# Mutating a minibinder against a DUF5689 domain-containing protein

An arginine on a helix of the target lies among aromatic and acidic side chains of the binder, offering both a long surface for packing and a positive charge. The target is a DUF5689 domain-containing protein from Prevotellaceae, and its partner is an 84-residue minibinder. All structures and binding effects here are computed, not measured.

Target sequence: MKELKHIIMVLACTLLASCMGADYDAPDLNEPPYGNKQLTETNVLTIEQLKAKYNSAIASNGLEEITEDVQIKGWVTGNDIEGNLYNQFALQDETGAIIISVAQGALYGYLPVGQEVLISLKGLKIGGNANQGQIGGVYTNKRTGELQVGRLNRYVWERHYKLIGSVQPGKIEPTVFDVSKISNGQYMAEHCGKLMTLKNVRLKEADGKAVFAPNDKSAALIASAVNRTLAGISSNKMVVRTSTFADFANQPMPTGSVDITGIFTRYRDTWQILLRSGDDIKPAK

Starting binder: MTYKEFVISFLKELQALTKARGMKARIIYLPGSKKMGAILYYEDIALEINFNRDETAYVRAFNRDDDLQSSKTVKTAEQVLDFL

In silico complex, binder last:
């Protein structure tokens, strides 16, 4: 544990120097690293174990405070780099995936895809956001007083995570989505939040000009995002969801057969594929 | 200047200004291959800084409860400190 902390600090300093080019010294910008370097691995659950333990809060779209001194760790599989995930990143281990919601922009700067992260959970909130399992803070609906899982305060978040080792971009490979299980509740509960690939599909609205998320009233907006549909798949079962603020929002959709990679979240019983970048969609192979 | 050179120069100046003014500020550099940013913490304020390719920076100021207080695109590190 102590050696891993020292290795992380050395690697972070080395990476900064490498990224800044030969003619510039790394800025002496602060002494503290990202997060809490004092964390050590204790009582680490798998993400599957965590989700099973808090399934009642997730399935009911409730909110529960994690009162035990437990942790999770995993690899970042998606973040806010191109604006299609807002105030959140996806964390995945070998057993499952969960969304971490933080009231902070530019998470991509220290949580790039392939970064391993240790998260201390005591005092954090877990629950469901339209049945998508999520760790965060408390959101209070001003009209009803109802409590829901919300974004974690950035000052709290800073004390609760530690970066582990160097970035390994290919560490988590996408799981191939099994279309035969698209309506299977257990499959959805087990896999939502994972990095996955949907193979050999066509975007129904693609006509050579249509873009992923126009903000010109040519497509319906749902919370500043556009849902695109797939040929041969009901929109009640699966959509490709793109924020109008995403860097690739105005990229024309490909018209042929494609393979679509992304974070496969859920909204109730509907899969929502969140492309992490415009490069997540490629011609089918 | 290249984008990376702009960002590094900007952050070095920002750090120097906070030190020269005796501010107990903490600056978190947010490196990236496509986009770079920083967060400046001072007292109960967090400034999120997003660096643009046109040698400007979009700054958003948040209070301790993560409420957005103000935002503006600036050209200099000194203008970042005007949020404080």

That arginine, target Arg154, meets binder Tyr41, Ala46 and Phe62 and forms salt bridges with binder Glu48 and Asp66. Each step mutates the reference, the best binder so far, which is initially the starting design.

## Step 1: p.Lys12Asn/p.Tyr29Leu

With p.Lys12Asn/p.Tyr29Leu, predicted affinity stays about the same. Binder position 29 gives up packing on target Leu29 and a backbone hydrogen bond to target Tyr34. The pose shifts, and new contacts, including binder Ile28 against target Pro33, may compensate. Neither mutation is kept.

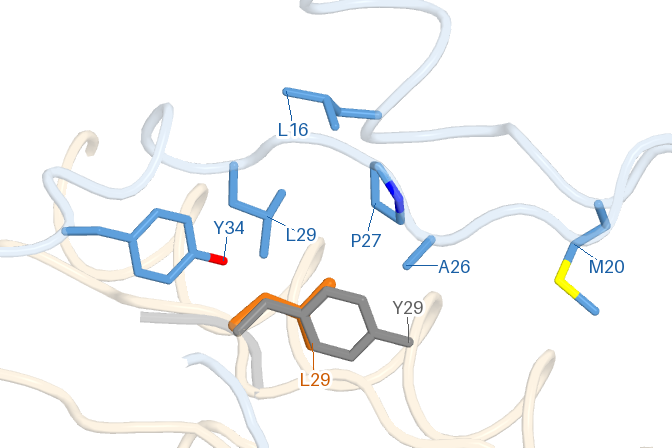
The p.Tyr29Leu site, old side chain gray and new orange, with target residues including Leu29 and Tyr34 in blue. Only one of the repeated predictions is pictured each time, with dashes for its possible hydrogen bonds; the text follows the consensus of the predictions, so the two can differ.

## Step 2: p.Leu30Trp/p.Asp66Trp

Carrying p.Leu30Trp/p.Asp66Trp, the binder is predicted to rank far below the reference. Both tryptophans find packing, but binder position 66 loses its hydrogen bond to target Asn153 and salt bridge to target Arg154. Bridges to target Glu82 and Glu158 also break, suggesting that bulk displaces useful polar contacts. The reference stands.

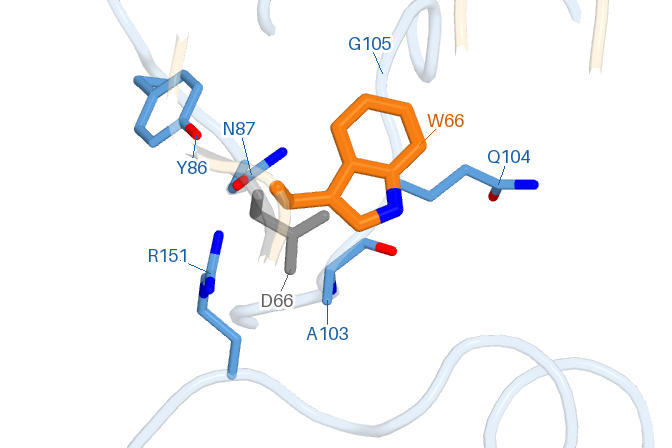
The p.Asp66Trp site near target Ala103, Gln104 and Arg151, with the old binder laid onto the new pose.

## Step 3: p.Lys4Trp/p.Lys35Asp

For p.Lys4Trp/p.Lys35Asp, modelled binding deteriorates sharply. Binder Lys35, in a loop, hydrogen-bonds to the target Ile81 backbone, lies against target Tyr108 and pairs with target Asp247. Aspartate makes only a backbone hydrogen bond to Tyr108 and plausibly repels Asp247. Although binder Trp4 reaches target Met9, the pair is discarded.

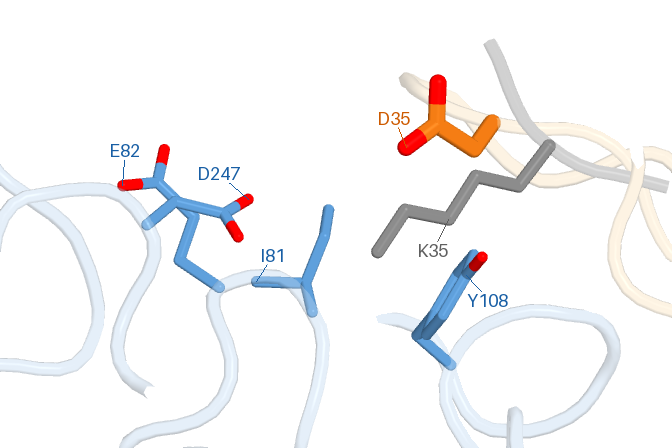
The p.Lys35Asp site with target Ile81, Glu82, Tyr108 and Asp247.

## Step 4: p.Glu5Asp/p.Leu30Phe

The p.Glu5Asp/p.Leu30Phe change seems to do little to predicted binding. Binder Phe30 retains leucine's packing on target Gly109 and Tyr110 and adds target Ala106, so this patch apparently accommodates a ring. Binder position 5 makes no lasting contact. The reference is unchanged.

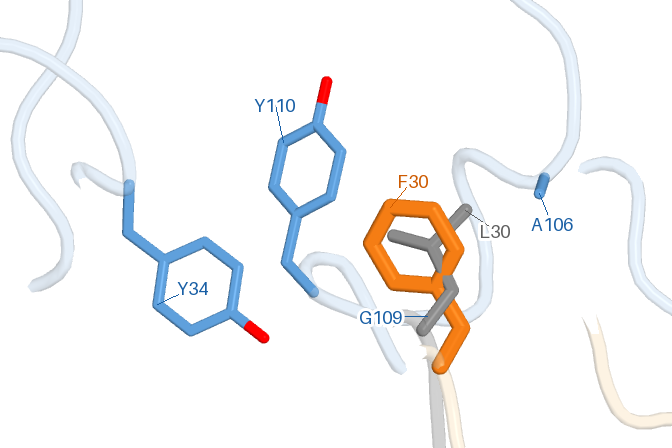
The p.Leu30Phe site with target Ala106, Gly109 and Tyr110.

## Step 5: p.Gln15Asn/p.Arg26Ile

After p.Gln15Asn/p.Arg26Ile, affinity is expected to decrease. Isoleucine on the binder's first strand cannot replace the Arg26 salt bridge to target Glu158, and binder position 15 loses a glancing contact with target Pro27. Either loss may contribute, and both mutations are dropped.

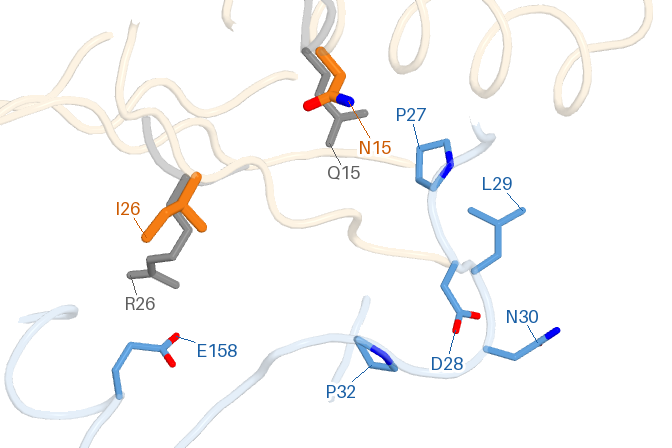
The p.Gln15Asn/p.Arg26Ile sites with target Pro27 and Glu158.

## Step 6: p.Leu30Ile/p.Lys35Phe

With p.Leu30Ile/p.Lys35Phe, the binder ranks below the reference in predicted binding. Binder Ile30 trades target Tyr110 for Ala106, while binder Phe35 loses lysine's bonds to target Ile81 and Asp247. An uncharged ring probably suits that acidic site poorly. Neither is retained.

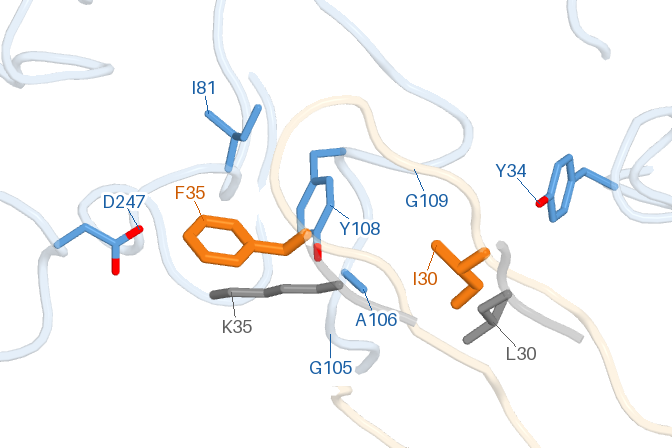
The p.Leu30Ile/p.Lys35Phe sites with target Ala106, Tyr108, Gly109 and Asp247.

## Step 7: p.Tyr29Val/p.Phe62Trp

For p.Tyr29Val/p.Phe62Trp, computed binding deteriorates. Binder Val29 keeps the backbone bond to target Tyr34 but leaves target Leu29. Binder Trp62 still rests on target Arg154, yet that arginine's bridge to binder Asp66 breaks, perhaps disturbed by the larger ring. The reference stands.

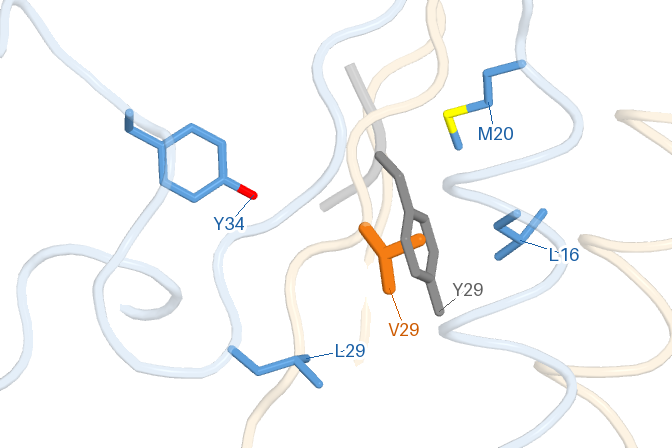
The p.Tyr29Val site with target Leu29 and Tyr34.

## Step 8: p.Gln15Glu/p.Asp66Gly

The p.Gln15Glu/p.Asp66Gly change seems to hurt predicted binding. Binder Gly66 merely grazes target Asn153, without aspartate's hydrogen bond or its bridge to target Arg154. The missing carboxylate is a likely cause, although binder position 15 also loses its light contact. The pair is set aside.

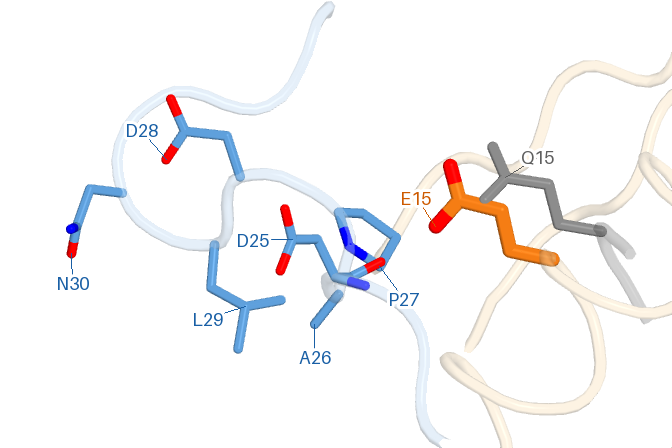
The p.Gln15Glu site with target Asp25, Pro27 and Asp28.

## Step 9: p.Lys4Glu/p.Lys35Leu

Given p.Lys4Glu/p.Lys35Leu, affinity is predicted to fall. Binder position 4 stays off the interface, and binder Leu35 makes only a backbone bond to target Tyr108. Binder Lys34 switches from target Glu82 to Asp247, apparently an incomplete substitute for its neighbour. Neither mutation is kept.

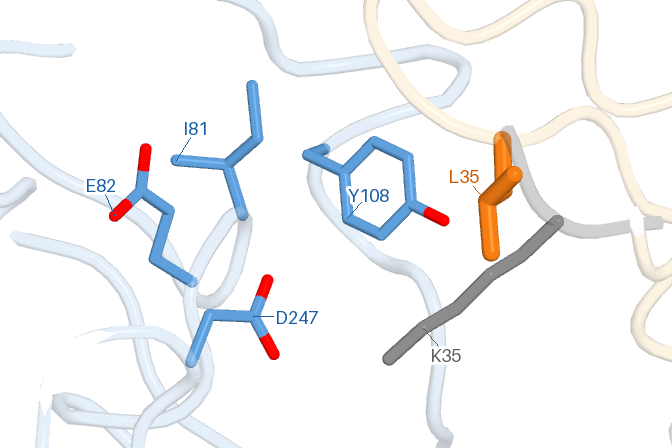
The p.Lys35Leu site with target Glu82, Tyr108 and Asp247.

## Step 10: p.Gly37Ala/p.Glu55Gly

With p.Gly37Ala/p.Glu55Gly, the binder is predicted to rank far above the reference, and replaces it. Binder Ala37 brushes target Ala106 and Tyr108, where glycine had no lasting contact; binder position 55 has none before or after. As the pose shifts, binder Leu30 gains target Ala106, and binder Asp66 hydrogen-bonds to the target Arg154 backbone. Alanine may stiffen the second strand, but neither mutation is tested alone.

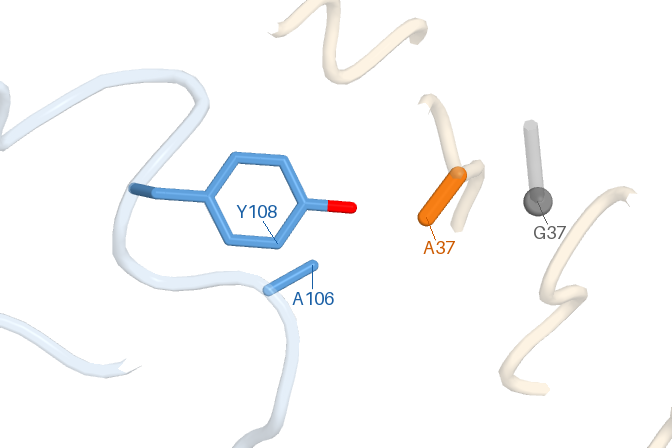
The p.Gly37Ala site with target Ala106 and Tyr108.

## Step 11: p.Arg26Glu/p.Tyr29Ala

For p.Arg26Glu/p.Tyr29Ala, modelled binding deteriorates greatly against the new reference. Binder Ala29 still meets target Leu29, but binder Glu26 loses the bridge to target Glu158 and may repel it. Binder Lys34 also parts from target Glu82. Both mutations are discarded.

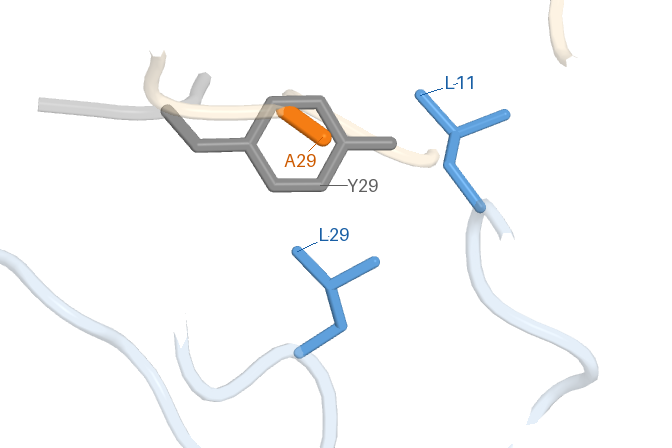
The p.Tyr29Ala site with target Leu11 and Leu29.

## Step 12: p.Lys34Ile/p.Arg64His

The p.Lys34Ile/p.Arg64His change seems neutral for predicted binding. Binder Ile34 exchanges a salt bridge for packing on target Ile81 and Glu82, possibly an even trade. Binder His64 preserves arginine's backbone bond to target Asn153 and contact with target Tyr155. The reference stays.

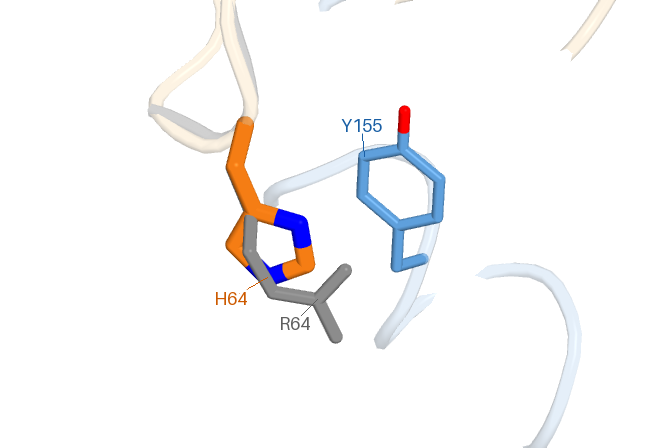
The p.Arg64His site beside target Tyr155, with the old binder laid onto the new pose.

## Step 13: p.Ile28Tyr/p.Ile45Val

After p.Ile28Tyr/p.Ile45Val, affinity is expected to hold roughly steady. Binder position 28 still lies against target Pro33, and position 45 still skims target Tyr155. Binder Arg26 loses its bridge to target Glu158, suggesting that this bond alone does not explain steps 5 and 11. Neither mutation is adopted.

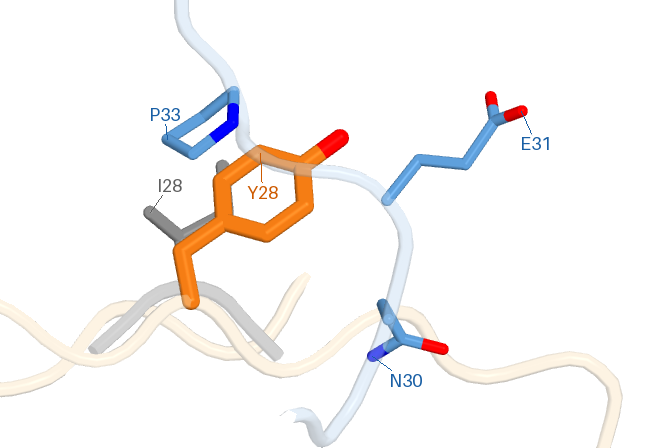
The p.Ile28Tyr site with target Asn30, Glu31 and Pro33.

## Step 14: p.Lys34Leu/p.Tyr41Met

With p.Lys34Leu/p.Tyr41Met, the binder is computed to rank below the reference. Binder Met41 retains target Tyr155 but loses tyrosine's hydrogen bond to target Gln104 and packing on target Arg154. Binder Leu34 forfeits the bridge to target Glu82. Since isoleucine is tolerated there, the lost tyrosine is the likelier cause. The pair is dropped.

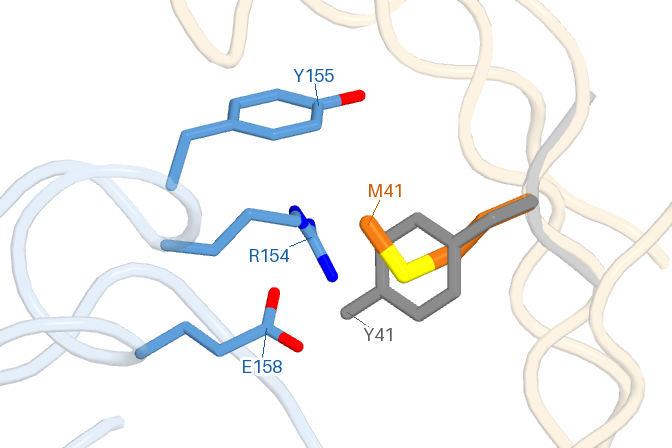
The p.Tyr41Met site near target Arg154 and Tyr155, with the old binder laid onto the new pose.

## Step 15: p.Lys35Arg/p.Glu48Trp

For p.Lys35Arg/p.Glu48Trp, predicted binding deteriorates severely. The binder cannot be placed reliably, so its new contacts are unknown. Arginine conserves the charge at binder position 35, whereas tryptophan removes the carboxylate that engages target Arg154 and the target Gly105 backbone. Either larger side chain could be responsible, and neither is kept.

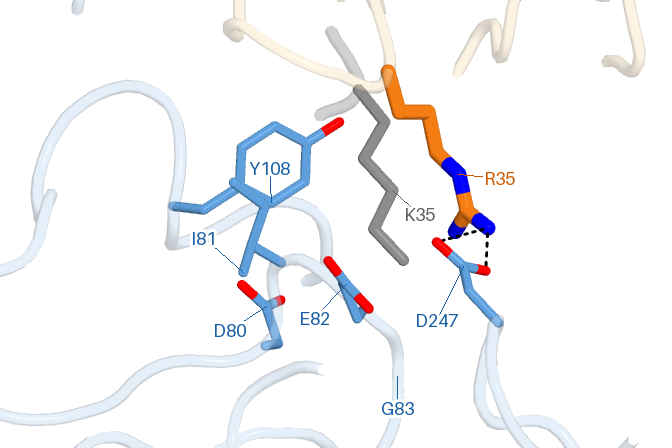
The p.Lys35Arg site with target Ile81, Tyr108 and Asp247.

## Step 16: p.Met36Phe/p.Arg60Glu

The p.Met36Phe/p.Arg60Glu change seems to help predicted binding, and both mutations are carried forward. Binder Phe36, like methionine, only grazes target Tyr108, and binder Glu60 loses arginine's faint contact with target Tyr86. Binder Ile28 regains packing on target Tyr34, lost in step 10, but the contacts do not clearly explain the gain.

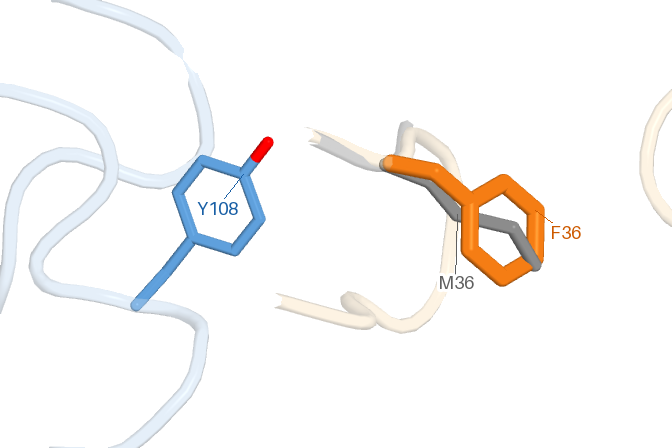
The p.Met36Phe site beside target Tyr108, with the old binder laid onto the new pose.

## The design with p.Met36Phe/p.Gly37Ala/p.Glu55Gly/p.Arg60Glu

The best design combines steps 10 and 16. It is predicted to bind far better than the start, through a confidently modelled interface.

Final binder: MTYKEFVISFLKELQALTKARGMKARIIYLPGSKKFAAILYYEDIALEINFNRDGTAYVEAFNRDDDLQSSKTVKTAEQVLDFL

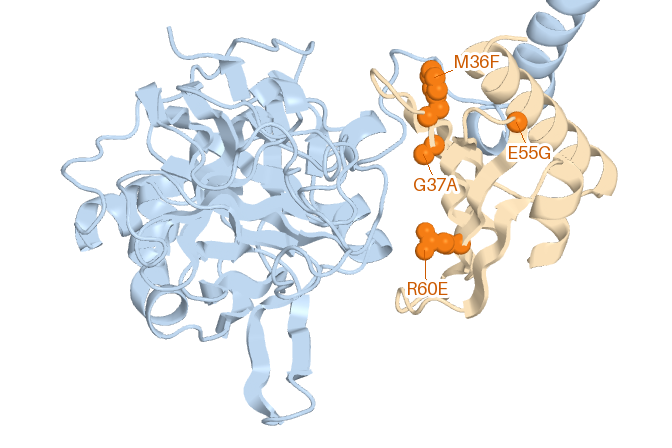
The final complex, target pale blue and binder pale orange, with side chains that differ from the start as orange spheres.

The predictions favor surrounding target Arg154 with acidic binder residues at 48 and 66 and a tyrosine at 41, which also hydrogen-bonds to target Gln104. They favor lysine at binder position 35 for target Ile81, Tyr108 and Asp247, and, less certainly, arginine at 26 opposite target Glu158. Hydrophobic or aromatic side chains suit binder positions 28 to 30, while 34 and 64 tolerate some variation.

Designs fare worse when they reverse the charge at binder position 26 or 35, strip away the polar groups around target Arg154, or place tryptophan at 48, 62 or 66. Because the mutations come in pairs, these assignments remain inferences. The predicted gains come from leaving the central contacts intact and changing residues at or beyond the edge of the interface: binder Ala37 with Gly55, and Phe36 with Glu60.